Scientist: This site mixes greasy helical patches with acidic and basic side chains, so a binder must cover the former without stranding the charges. The target is an HTH lysR-type domain-containing protein from Actinomycetes.

Target sequence: MLDLRRLMLLCELADLGTMTAVARNRRVTSSAVSQQLRVLEDEVDAVLFRRDGRTLRLTHSGEVLAEHARRVLQAVDTAMSAVAAIQDRTAGRVTLEAVS

Starting nanobody, numbered sequentially: QVQLVESGGGLVQPGGSLRLSCAASGSIIKFKAMGWYRQAPGKQRELVAHISAFGSTRYADSVKGRFTISRDNAKNTVYLQMNSLKPEDTAVYYCNEQDGFFPFPSFRDASGEGSWGQGTQVTVSS

Folding the sequences together gives this model.
């Protein structure tokens, strides 16, 4: 089953270009990032990246998944924002009453 | 080692405007949610405005229509445009970076995790 956190790591890798840059920005190890992305490959039964000499490159499947993953993540953001708006109406009312 | 540096605070008359900036280093904010909080003397720190990694925004009711949060990922900077300022807006304003991609913190709870700036003073007085 696709994991949203692993999809975000794939999108971040596509943008930043290296495991090290992703790891630095997430404050985890490069091996932890690599391990999570290997799990993602197993989940989708596809090779998403490979070494080309000394560089890391996304495969065609990797580029396709990253493109679609951005849309999935945007939809999640929209859903969470809608729920937060409901909570803000309730929380704002309670907060104002407590202060007064 | 994330560092957030706020600037643009100062003394302004009621009805005036200020633009706060938060420059980040040691972190790439494109993939992170960012927020502005404020703390007035004798009060708890409160969320003012929040922007997700994907650009969704939230505002405290007290600032809606007057304040606008925005981000410039190329400059690794978050902004707070503050218009129609009131004496009640007087506070130290803090920039916050969340470790997650989609956090929408409660406006009641400013003890949120992540990285914080040192703050910039905004004083609205005649």

Colleague: Every structure and outcome here is computed, not measured.

Scientist: The first step is F to V at binder position 104, in CDR3, where phenylalanine rests on target M80, S81 and A84. What do you anticipate?

Colleague: A predicted improvement, making this the running best. Valine only grazes M80 and A84, while binder F102 gains target M8. Less bulk may let the loop settle.

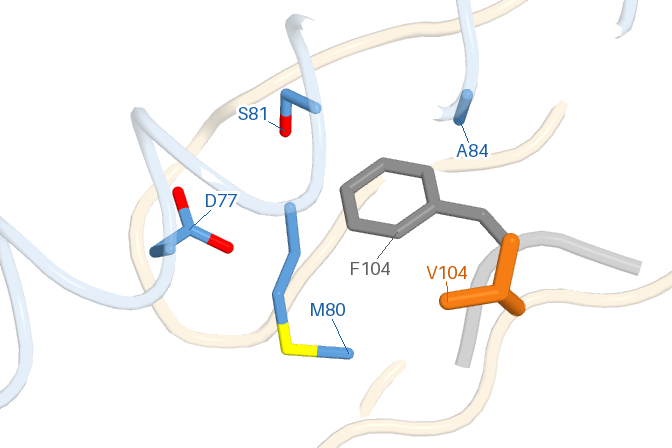
F to V at 104 near target M80, S81 and A84, with old side chains gray, new ones orange and target residues blue. Only one of the repeated predictions is pictured each time, with dashes for its possible hydrogen bonds; some don't hold up in repeat predictions, and the text doesn't count them.

Scientist: Does S to T at position 27, in CDR1, enhance binding? Serine hydrogen-bonds to target N25.

Colleague: No, predicted binding is essentially unaltered, so serine stays. Threonine's hydroxyl makes the same bond.

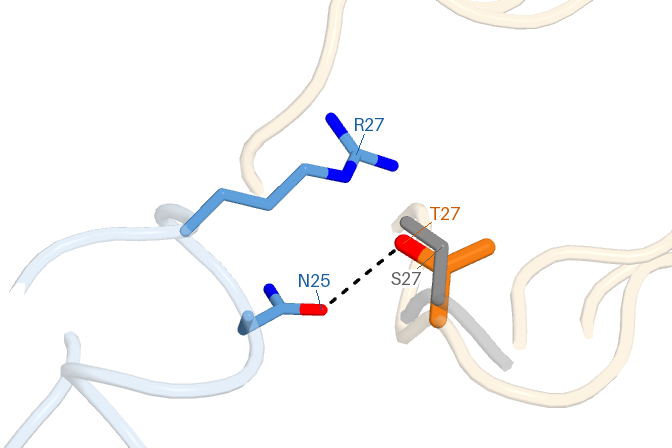
S to T at 27 beside target N25 and R27.

Scientist: CDR2's S56 hydrogen-bonds to target D77 and S81. Is binding lower or higher after S to N at position 56?

Colleague: Neither, in the prediction, so we keep serine. Asparagine bonds to D77 and T78 and touches S81, apparently an even trade.

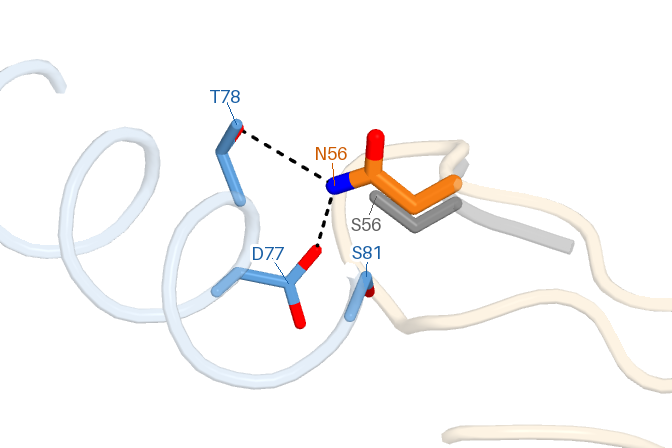
S to N at 56 with target D77, T78 and S81.

Scientist: Would I regret ordering I to S at position 28, R to W at 58 and V to M at 104? I28 touches target L16, R58 touches A84 and salt-bridges D88, and V104 grazes M80 and A84.

Colleague: Probably; predicted binding is far worse. The L16 contact and R58's salt bridge disappear, and methionine finds no steady partner. The blame can't be divided.

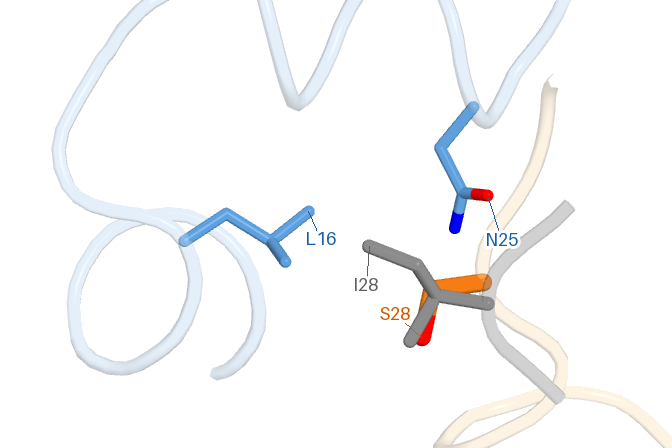
I to S at 28 near target L16 and N25.

Scientist: What is the effect of R to F at position 58 alone, where arginine pairs with target D88?

Colleague: Strongly negative for predicted affinity. The ring touches D88 but cannot complement its charge. Binder K64 gains a salt bridge there, seemingly a poor substitute.

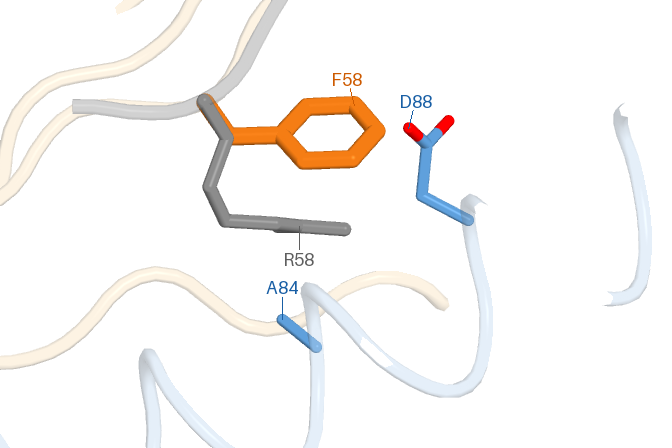
R to F at 58 with target A84 and D88.

Scientist: Take K to D at position 32, R to A at 58 and F to D at 101. K32 contacts target N25 and R26, R58 pairs with D88, and F101 touches R5, M8, L9 and R26. Is a labmate right to expect weaker binding?

Colleague: Yes, much weaker in the prediction. The pose shifts, D32 has no steady contact, and the other two barely reach the target. Nearby arginines apparently don't guarantee an acid a partner.

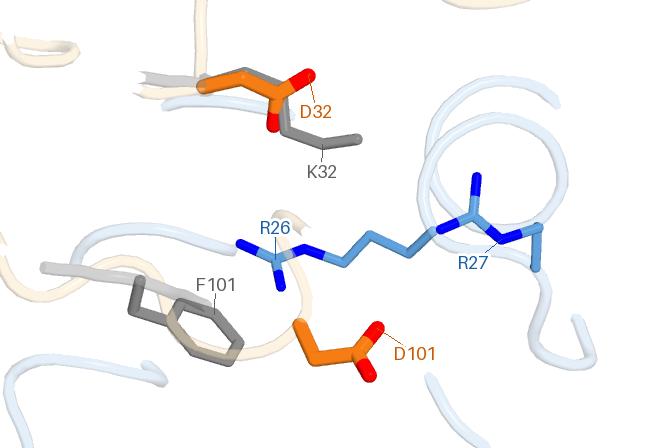
F to D at 101 and K to D at 32 near target R26 and R27, with the old binder laid onto the new pose.

Scientist: What would you expect from S to N at position 52, where CDR2's serine hydrogen-bonds to target D77?

Colleague: A large predicted decline. Asparagine makes no steady contact, and binder R58 loses its salt bridge. The spot may need a very short hydrogen-bond donor.

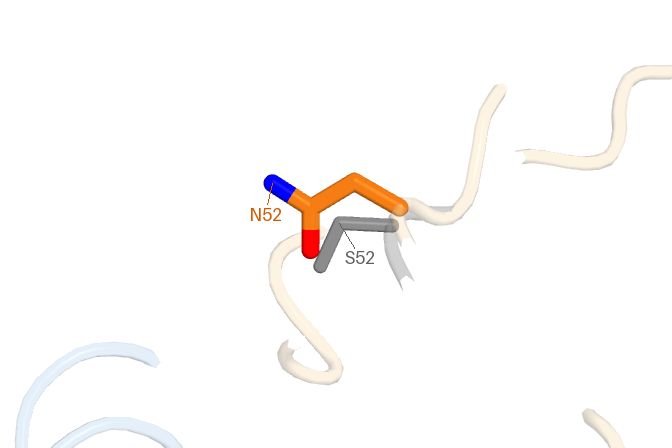
S to N at 52, with the old binder laid onto the new pose and no target residue close enough to draw.

Scientist: Does combining F to R at position 31, F to I at 102 and F to K at 107 help? F31 touches target C11, E12 and D15; F102 covers M8, L73, V76, D77 and M80; F107 touches D88.

Colleague: No, predicted binding falls sharply. The pose shifts, and I102 and K107 lack steady contacts. R31 pairs with D15 but approaches positive R70. One salt bridge probably can't repay so much lost aromatic packing.

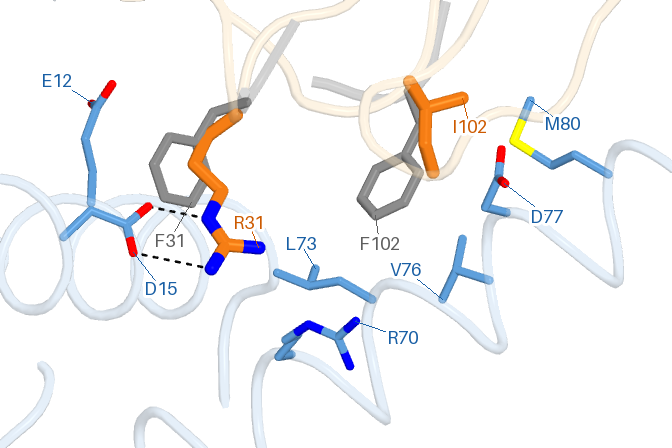
F to R at 31 and F to I at 102 among target D15, R70, L73 and M80.

Scientist: Is binding lower or higher after S to P at position 52, the serine bonded to target D77?

Colleague: Predicted to be far lower. Proline touches D77 but cannot donate a hydrogen bond, and binder S56 loses its bonds too. That again suggests the small hydroxyl matters.

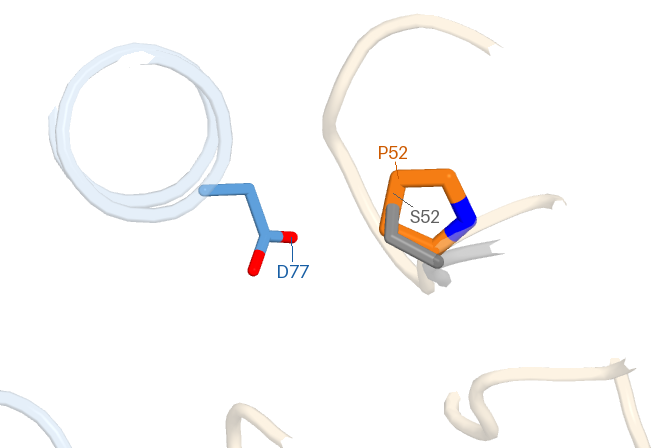
S to P at 52 beside target D77.

Scientist: Would I regret I to T at position 28, F to H at 102 and S to K at 115? I28 touches target L16, F102 covers the patch around M80, and S115 hydrogen-bonds to R27.

Colleague: Probably, since predicted binding drops steeply. The pose shifts, T28 loses L16, H102 has no steady contact, and K115 only brushes R27. Greater polarity may suit the greasy spots poorly, though no replacement is isolated.

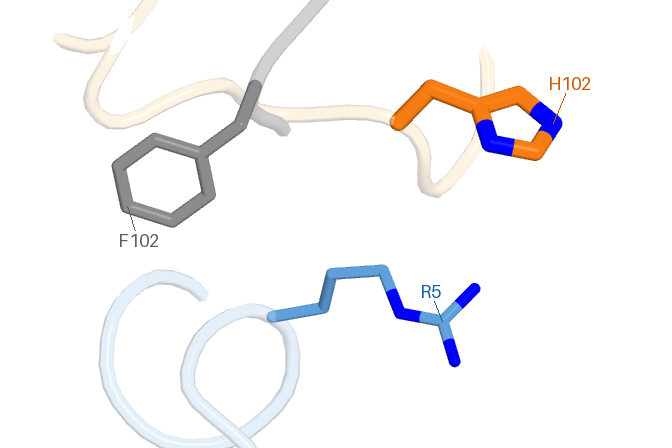
F to H at 102 near target R5, with the old binder laid onto the new pose.

Scientist: What is the effect of S to Y at position 52, S to D at 56 and F to Y at 101? Both serines bond to target D77, and F101 touches R5, M8, L9 and R26.

Colleague: Strongly negative, as modelled. Y52 lies against D77 and S81, D56 bonds to T78, and Y101 loses L9. Losing both serine bonds to D77 is a plausible cause.

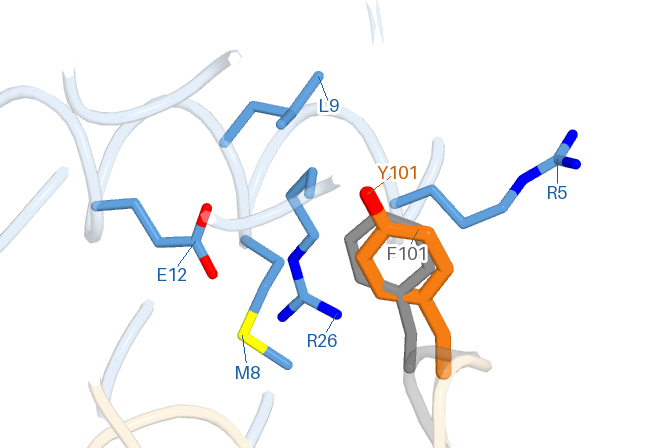
F to Y at 101 with target R5, M8, L9, E12 and R26.

Scientist: Take I to V at position 28, K to Q at 30 and S to A at 115. These touch target L16, salt-bridge D15 and hydrogen-bond to R27, respectively. Is my labmate right that binding weakens?

Colleague: No, predicted binding is comparable, and the running best stands. Valine keeps L16 and glutamine hydrogen-bonds to D15, while alanine barely reaches R27. That last bond looks dispensable.

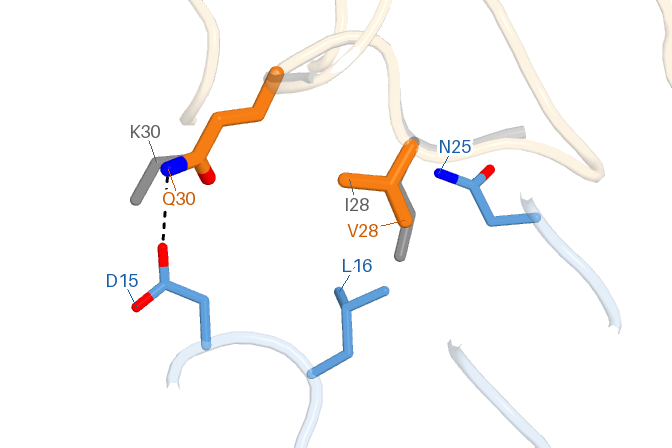
I to V at 28 and K to Q at 30 with target D15, L16 and N25.

Scientist: What do you anticipate from F to D at position 54, whose ring lies on target M8, L73, Q74 and D77?

Colleague: A large predicted decline, and the model cannot place the binder reliably. Presumably an acid both forfeits the packing and repels D77.

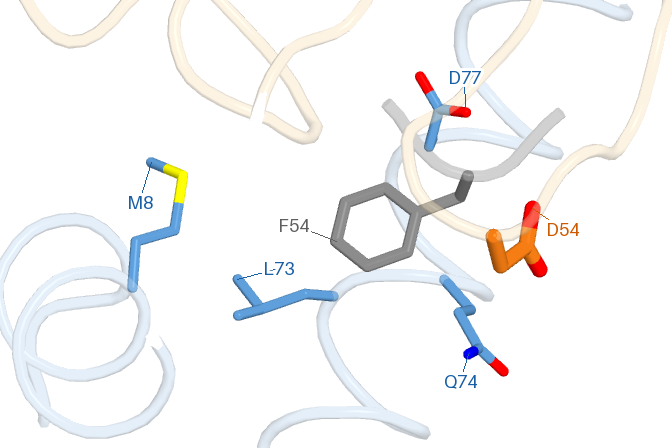
F to D at 54 near target M8, L73, Q74 and D77.

Scientist: Does R to K at position 108 enhance binding? This CDR3 arginine rests on target A91.

Colleague: No, predicted binding hardly moves, so arginine stays. Lysine also rests on A91, suggesting either long side chain serves.

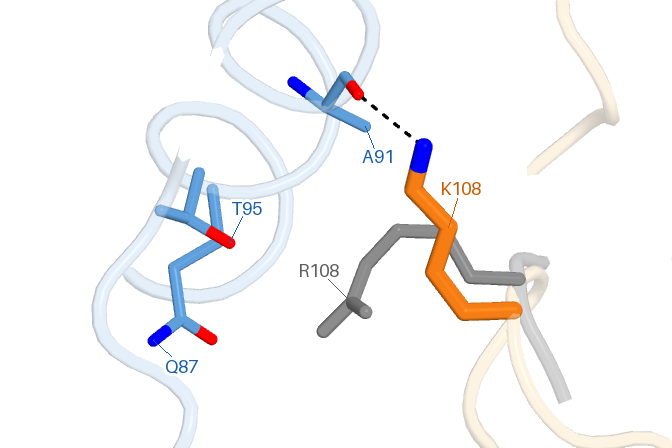
R to K at 108 near target Q87, A91 and T95.

Scientist: Is binding lower or higher after S to N at position 27, F to Y at 31 and G to Y at 100? S27 bonds to target N25 and F31 touches C11, E12 and D15. The backbones of F31 and G100 bond to R26.

Colleague: Higher in the prediction, so all three join the running best. N27 touches N25. Y31 touches M8, C11 and E12 and hydrogen-bonds to D15 and R70. Y100 covers M8, L73 and D77 and bonds to L73's backbone. Tyrosine's ring and hydroxyl plausibly suit this mixed surface, though the credit can't be assigned.

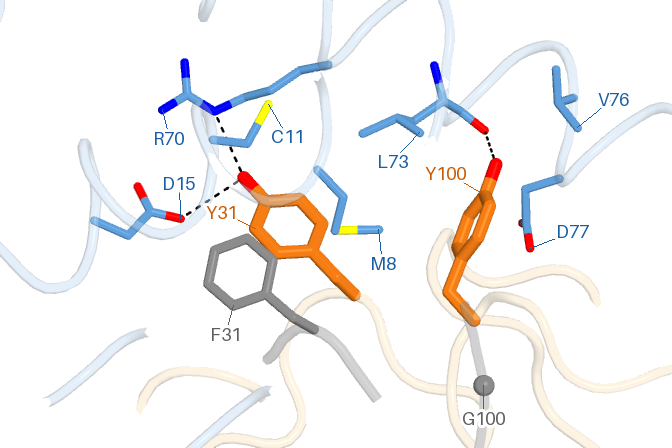
F to Y at 31 and G to Y at 100 among target M8, D15, R70, L73 and D77.

Scientist: Would I regret I to Y at position 28, F to Y at 54 and Y to G at 100? I28 touches target L16, F54 touches L73, Q74 and D77, and Y100 covers M8, L73 and D77.

Colleague: Probably; predicted binding is far worse. Y28 and Y54 retain that packing, but G100 makes only a backbone bond to R26, and binder Y31 loses R70. Removing the ring at 100 is a likely, unproven cause.

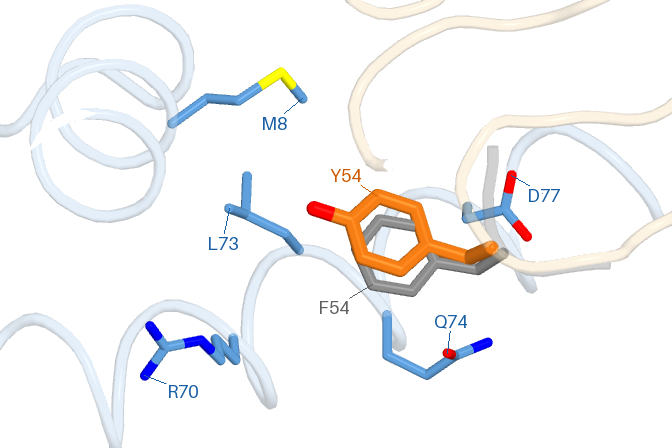
F to Y at 54 with target M8, R70, L73, Q74 and D77.

Scientist: Which design is best overall?

Colleague: The one carrying N27, Y31, Y100 and V104. It is predicted to bind far better than the start, with a confidently modelled interface.

Final sequence: QVQLVESGGGLVQPGGSLRLSCAASGNIIKYKAMGWYRQAPGKQRELVAHISAFGSTRYADSVKGRFTISRDNAKNTVYLQMNSLKPEDTAVYYCNEQDYFFPVPSFRDASGEGSWGQGTQVTVSS

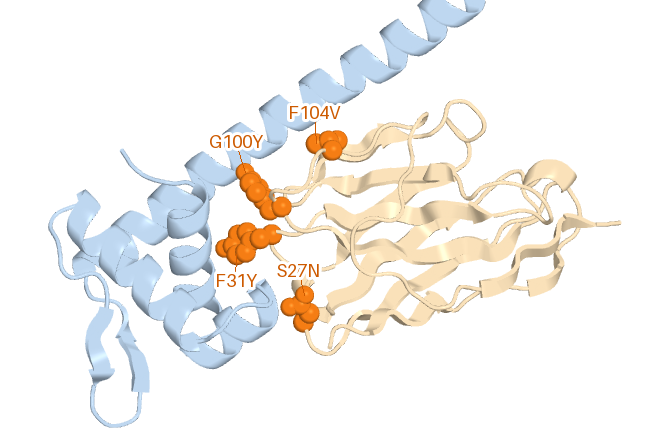
The final complex, with the target pale blue, the binder pale orange and side chains that differ from the start as orange spheres.

Scientist: What does this target want from a binder?

Colleague: The predictions favor serine at binder position 52 for target D77, phenylalanine at 54 against L73 and Q74, and arginine at 58 for D88. Valine beats phenylalanine at 104. Evidence from combined replacements also favors tyrosines at 31 and 100, phenylalanines at 101 and 102, and a nonpolar residue at 28 against L16. Positions 27, 30, 56 and 108 tolerate conservative replacements. Avoid enlarging 52, removing the charge at 58, or trading the packing rings for charged side chains.